The binder, a nanobody, covers a patch of β-strands and adjoining loops on a bacterial DUF3850 domain-containing protein. All structures and binding outcomes here are computational predictions, not assay results.

Target: MIHKLKTYPEYFSEVCTGKKSFEIRENDRCFKVGDTLLLQEFLPEEGSYTGRVVERKVSYITDYAQQENYVVMAIV

Starting binder: QVQLVESGGGLVQPGGSLRLSCAASGFTLSDNTNSWVRQAPGEGFEWVSSINKKGRILDGDSAKGRFTTSRDDAKNTLYLQMSNLQPEDTGVYYCATSIRKSKYDAEMSWGQGTQVTVSS

Structure prediction before any mutation:
Amino acid sequence: MIHKLKTYPEYFSEVCTGKKSFEIRENDRCFKVGDTLLLQEFLPEEGSYTGRVVERKVSYITDYAQQENYVVMAIV
Amino acid sequence: QVQLVESGGGLVQPGGSLRLSCAASGFTLSDNTNSWVRQAPGEGFEWVSSINKKGRILDGDSAKGRFTTSRDDAKNTLYLQMSNLQPEDTGVYYCATSIRKSKYDAEMSWGQGTQVTVSS
């Protein structure tokens, strides 16, 4: 399954460098290990996408100590 | 109805050239940021380039020095001129556009892609 996710520029950049290897999201998409995340860079002040994308795979999921319906996903 | 249709892909030998086209309908390309994104076999999506509403182009690492993005506003068509193609450029090339949904939100619209194969 591919999940297309809006990603603000500061977080997008850190995923691209590999420094940010996780995503915290509301699990409204039923994320599963092995799913693909297509992170799409979004400019909130303009309300538009830049066109930059980066693909990652979900390697691990936990909801430990999260708010209701939120998960932490390790991404590779 | 918003539609993006890529064309111009095909089989080319290493060192060859191709020009990809993306015909848009149901909206005006130049009112939005448009981009090329590709996916090699067994690989993830890779951003190739973007062109903004004012016509300013930003190139990804794969495009610099070899690929030229342009937009023909009269034909409502986005182009990717590829030169010196190599086997690692093989993949499906997608046209994508950020289309506004509301004041603070947009949706990425994607075409179905056109296949580029670089092989001897």
């Amino acid at each position: 399954m591919i999940h297309k996710l809006k990603t603000y520029p500061e977080y997008f950049s850190e995923v691209c460098t590999g420094k940010k290897s996780f995503e915290i999201r509301e699990n409204d998409r039923c994320f599963k290990v092995g799913d693909t995340l297509l992170l799409q860079e979004f400019l909130p002040e303009e309300g538009s996408y830049t066109g930059r994308v980066v693909e990652r795979k979900v390697s691990y999921i936990t909801d430990y100590a999260q708010q209701e319906n939120y998960v932490v996903m390790a991404i590779v | 109805q918003v539609q993006l249709v890529e064309s111009g892909g095909g089989l080319v030998q290493p060192g060859g050239s191709l020009r990809l086209s993306c015909a848009a309908s149901g909206f005006t390309l130049s009112d939005n940021t448009n981009s090329w994104v590709r996916q090699a076999p067994g690989e993830g999506f890779e951003w190739v380039s973007s062109i903004n509403k004012k016509g300013r182009i930003l190139d990804g690492d794969s495009a610099k020095g070899r690929f030229t993005t342009s937009r023909d506003d009269a034909k409502n068509t986005l182009y990717l001129q590829m030169s010196n193609l190599q086997p690692e450029d093989t993949g499906v090339y997608y046209c994508a556009t950020s289309i506004r949904k509301s004041k603070y939100d947009a949706e990425m619209s994607w075409g179905q892609g056109t296949q580029v194969t670089v092989s001897s």

Numbering is sequential along each chain, not by an antibody scheme. The covered surface includes target strand residues K6, L38, Q40, G47–Y49, V53 and E55, and loop residues E46 and T50–R52. Each design mutates the incumbent, the best binder so far, which is initially the starting sequence.

## Design 1: S98Y/R100D/A106L

In the binder's CDR3, S98 and A106 pack against target Y49, while S98 and R100 hydrogen-bond to the backbones of target Y49 and E46, respectively. Introduced together, the mutations give a severely compromised predicted affinity. No reliable pose emerges. Crowding around Y49 and a new negative charge near E46 are both plausible causes.

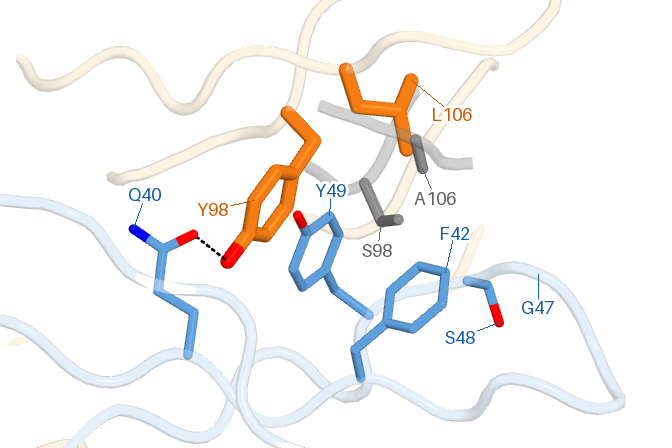
S98Y and A106L near target Q40, F42 and Y49, with old side chains gray, new ones orange and target residues blue. In every panel, a dashed line is a polar contact in that particular model; a bond that most other predictions lack is treated as absent in the text.

## Design 2: S35D/S98Y/Y104W

Binder S35, in CDR1, rests on target G51, S98 bonds to target Y49, and CDR3's Y104 grazes target F42, P44 and G47. With these mutations, predicted affinity is far lower. The binder cannot be placed with confidence. Tyrosine may not fit at 98, and aspartate at 35 may bury an unpaired charge.

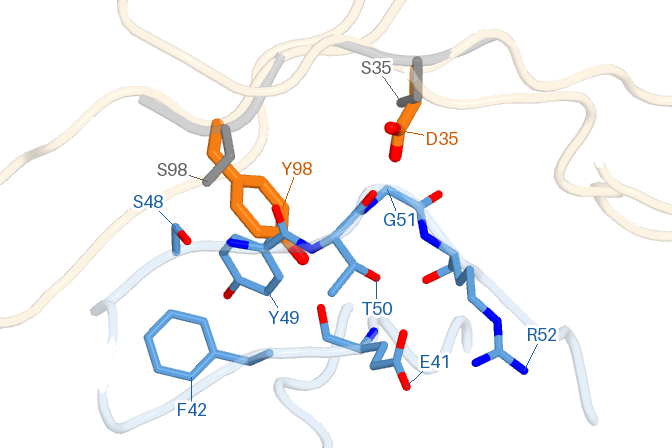
S98Y and S35D laid onto the incumbent's pose, near target Y49, T50 and G51.

## Design 3: S98W/A106G

Binder S98 and A106 both lie against target Y49. Relative to the incumbent, the pair is predicted to strongly disfavor complex formation. W98 hydrogen-bonds to target Q40 and packs on Q40, Y49, G51 and V53, while G106 makes only glancing contact. The pose shifts: binder T33 and S35 gain bonds to the target backbone, but R100 loses its bond to target E46 and framework F45 leaves target L38. The large ring probably fits only by displacing the binder.

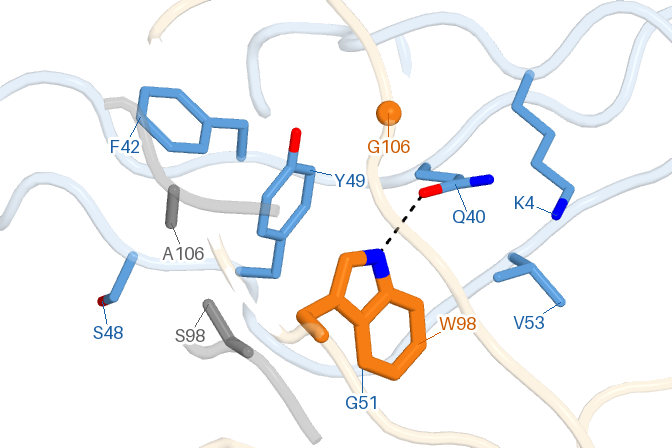
S98W and A106G near target Q40, Y49, G51 and V53.

## Design 4: S98F/D105L

Binder S98 bonds to the backbone of target Y49, and D105, in CDR3, forms a salt bridge with target K6. The mutations make the nanobody a poorer predicted binder. F98 packs on target Q40, Y49, G51 and V53, but L105 finds no stable partner. The pose shifts, separating binder V37 from target V53 and binder R100 from target E46. The added packing and new bonds elsewhere apparently do not repay these losses.

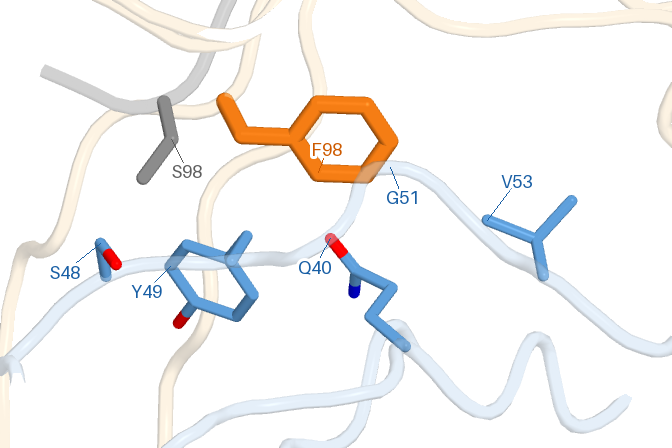
S98F near target Q40, Y49, G51 and V53.

## Design 5: S35H/S98Y/A106V

Binder S35 touches target G51, while S98 and A106 touch target Y49. The substitutions give a badly compromised predicted affinity, with no dependable pose. Each enlarges a small residue lying against the target, which suggests crowding.

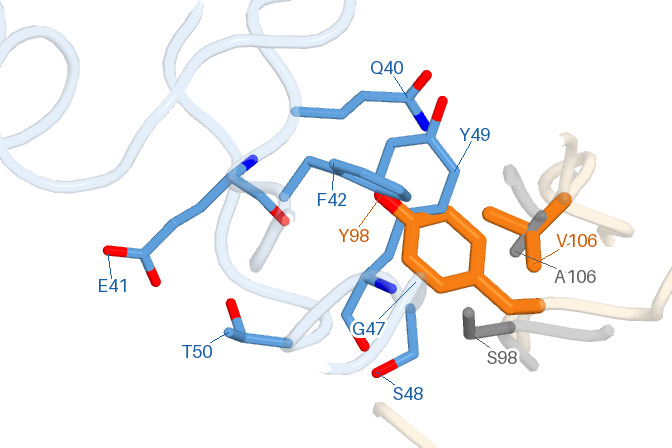
S98Y and A106V laid onto the incumbent's pose, near target Q40, F42 and Y49.

## Design 6: K53S/M108E

Binder K53, in CDR2, has no lasting target contact, whereas M108, in CDR3, packs on target Q40 and Y49. Once both are mutated, predicted affinity is much lower and the pose is unresolved. Placing a carboxylate where methionine covered an aromatic ring is the likelier cause, although K53S may contribute.

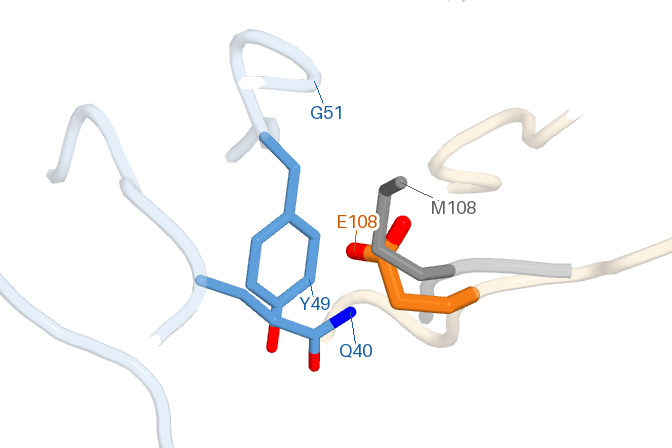
M108E laid onto the incumbent's pose, near target Q40, Y49 and G51.

## Design 7: S98R/Y104N

Binder S98 sits against target Y49, and Y104 brushes target F42, P44 and G47. Relative to the incumbent, the mutations seem to heavily disfavor the modelled complex. No convincing pose is found. Arginine may be too long for the site at 98, and asparagine removes a peripheral aromatic ring.

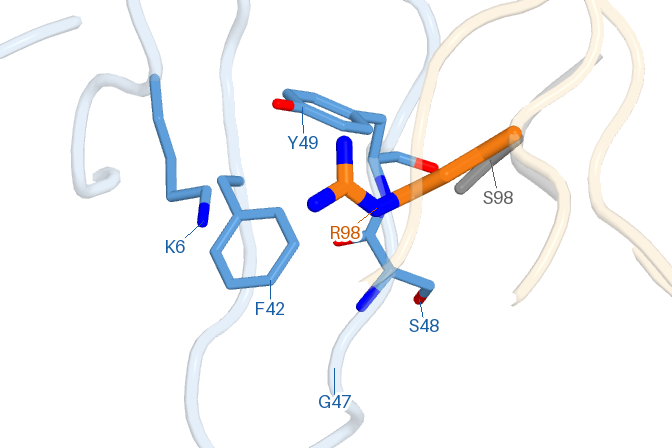
S98R laid onto the incumbent's pose, near target F42, S48 and Y49.

## Design 8: S98H/Y104S/D105L

These CDR3 mutations replace the serine on target Y49, the tyrosine skimming target F42 and the aspartate paired with target K6. They make a far poorer predicted binder, whose placement is uncertain. A ring at 98 and the missing salt bridge could each be responsible.

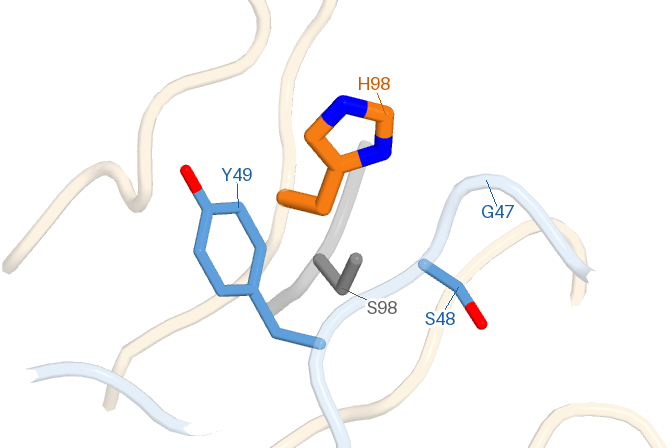
S98H near target G47, S48 and Y49.

## Design 9: S98D/Y104R/A106P

Binder S98 and A106 contact target Y49, with Y104 at the edge near target F42. Together, the mutations sharply compromise predicted affinity and leave no trustworthy pose. Aspartate may be costly to bury, and proline may distort CDR3.

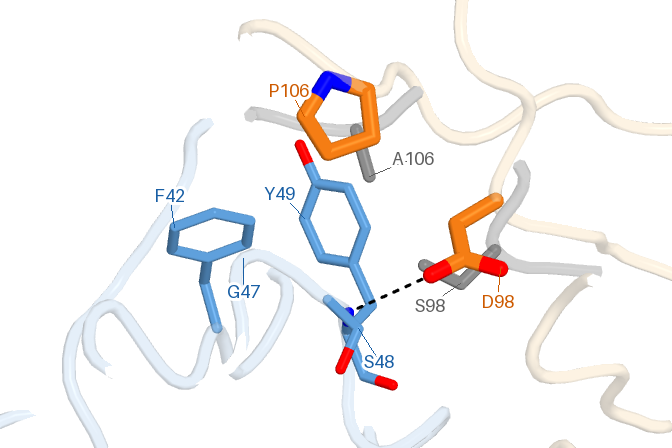
A106P and S98D near target F42, S48 and Y49.

## Design 10: T33I/S98R/R100T

Binder T33, in CDR1, packs on target T50, while S98 and R100 bond to the backbones of target Y49 and E46. With all three replaced, expected affinity is far lower, and no pose is well supported. Arginine may again crowd position 98, and threonine is probably too short to reach E46.

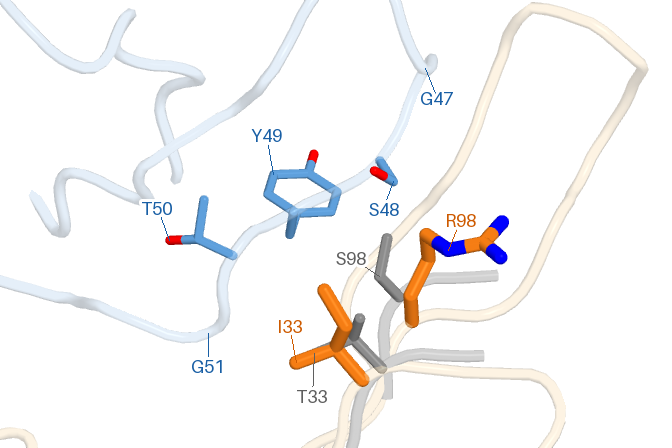
S98R and T33I near target Y49, T50 and G51.

## Design 11: S50R/S98D/D105F

Binder S50, in CDR2, bonds to the backbone of target T50, S98 to that of target Y49, and D105 pairs with target K6. The combination is predicted to greatly disfavor complex formation. No credible pose remains. Charged groups may suit the serine sites poorly, and phenylalanine cannot form the salt bridge.

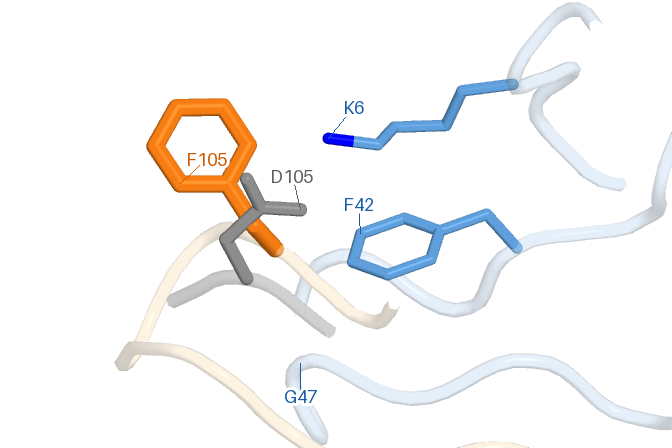
D105F laid onto the incumbent's pose, near target K6, F42 and G47.

## Design 12: T33F/D105L/M108Y

Binder T33 touches target T50, D105 pairs with target K6, and M108 covers target Q40 and Y49. The mutations make a much poorer predicted binder, without a settled pose. Although S98 is intact, the salt bridge is gone, and tyrosine may fit less well than flexible methionine.

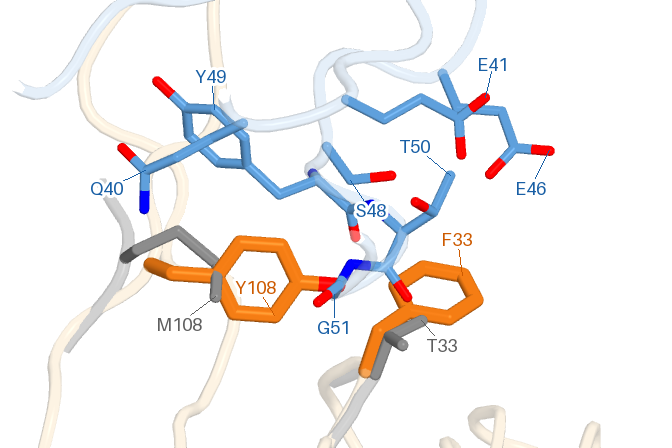
M108Y and T33F laid onto the incumbent's pose, near target Q40, Y49 and T50.

## Design 13: S98V/R100K/Y104F

Binder S98 and R100 bond to the backbones of target Y49 and E46, and Y104 lightly touches target F42, P44 and G47. Introduced into the binder, the mutations give an improved predicted affinity, and this design becomes the incumbent.

V98 packs on Y49 without a hydrogen bond, K100 bonds to the backbones of E46 and G47, and F104 remains peripheral. Binder S35 and D105 gain bonds to the backbones of target G51 and G47, while binder T33 and S50 loosen their hold on target T50. Modest changes in size may let CDR3 settle against the target, but no single mutation can be credited.

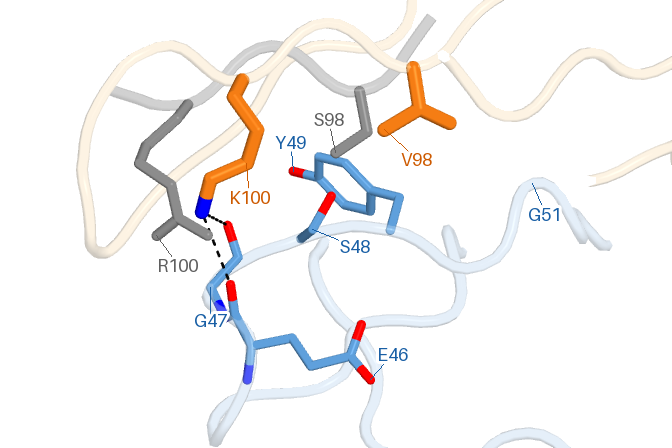
S98V and R100K near target E46, G47 and Y49.

## Design 14: S35E/S50P

Binder S35 now bonds to the backbone of target G51, and binder S50 only skims target T50 and G51. With both mutated, predicted affinity is far below the incumbent's, and the pose is indeterminate. Glutamate probably lacks room against G51, and proline may disrupt the binder's strand.

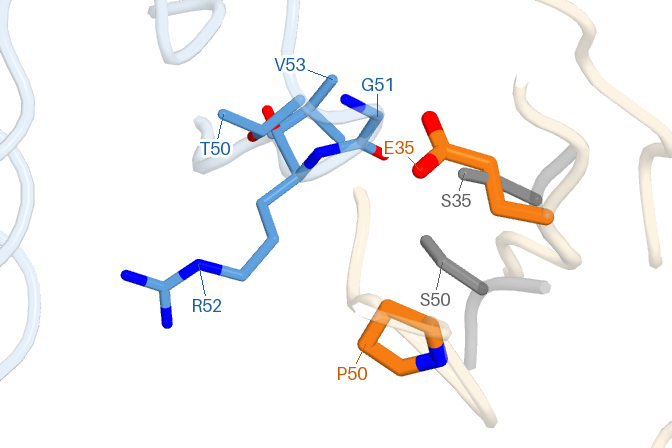
S35E and S50P laid onto the incumbent's pose, near target T50, G51 and R52.

## Design 15: T33N/V98S

Binder T33 makes faint contact with target T50 and G51, and V98 packs on target Y49. Relative to the incumbent, the pair seems to favor the modelled complex, and both mutations are carried forward.

N33 hydrogen-bonds to target E46 and the Y49 backbone and packs on T50. The restored S98 regains its Y49 backbone bond, and binder K53 forms a salt bridge with E46, although D105 loses its bond to target G47. This polar network probably explains the gain, with the two mutations' shares unresolved.

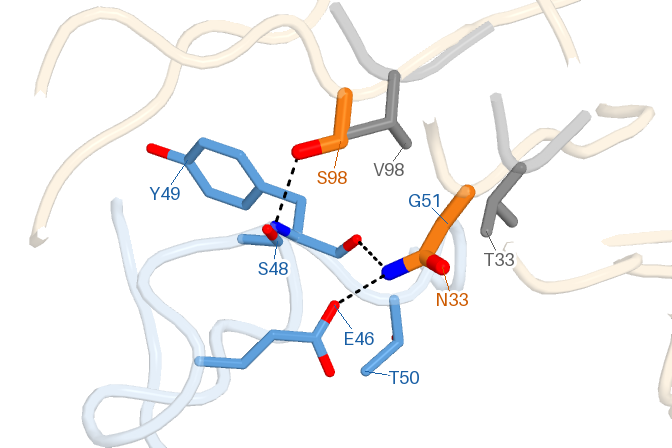
T33N and V98S near target E46, Y49 and T50.

## Design 16: N33H/S98T/A106G

Binder N33 links target E46, Y49 and T50, while S98 and A106 lie on Y49. The mutations make an about equivalent predicted binder, so the incumbent stays. H33 keeps the E46 and T50 contacts but not the Y49 bond. T98 retains its Y49 bond and adds packing on target S48, and the G106 backbone bonds to Y49. Binder K100 loses its bond to target G47. Gains and losses appear to cancel.

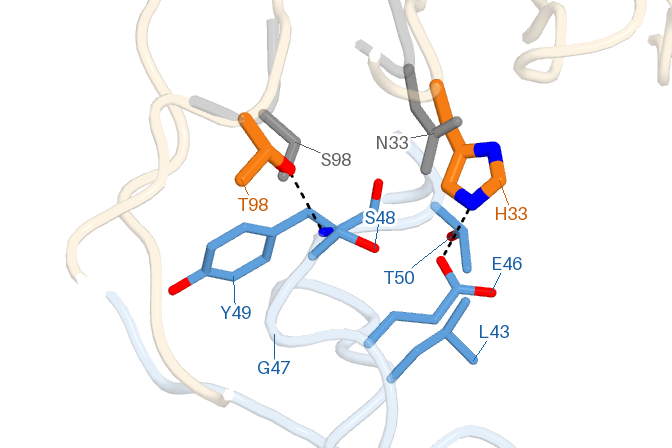
N33H and S98T near target E46, S48, Y49 and T50.

## The final design

Design 15 is the best overall. It differs from the start by T33N/R100K/Y104F, has a confidently modelled interface and is predicted to bind better.

Final binder: QVQLVESGGGLVQPGGSLRLSCAASGFTLSDNNNSWVRQAPGEGFEWVSSINKKGRILDGDSAKGRFTTSRDDAKNTLYLQMSNLQPEDTGVYYCATSIKKSKFDAEMSWGQGTQVTVSS

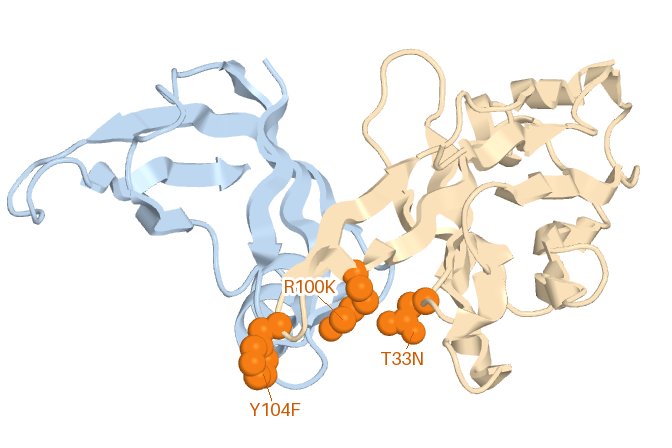
The final complex, with the target pale blue, the binder pale orange and side chains that differ from the start as orange spheres.

## What the target wants

The predictions favor compact and polar side chains along target E46–G51, where many of the hydrogen bonds are to backbone. Binder position 98 suits serine, threonine or valine against target Y49, so small size appears to matter more than the hydroxyl. Position 33 suits asparagine or histidine, which reach target E46. Serine at 35 and alanine or glycine at 106 fit close to the target.

The favored design also places binder K53 and K100 by target E46, and binder D105 by target K6. Its M108 covers target Q40 and Y49, while framework V37, F45, W47 and W110 pack on target L38, R52 and V53. These framework residues are never varied, so their role rests on modelled contacts alone.

The predictions argue against aromatic or charged residues at 98, larger residues at 35, 50 or 106, and replacing D105 or M108. Every design changes several positions, so these preferences are inferences from combinations.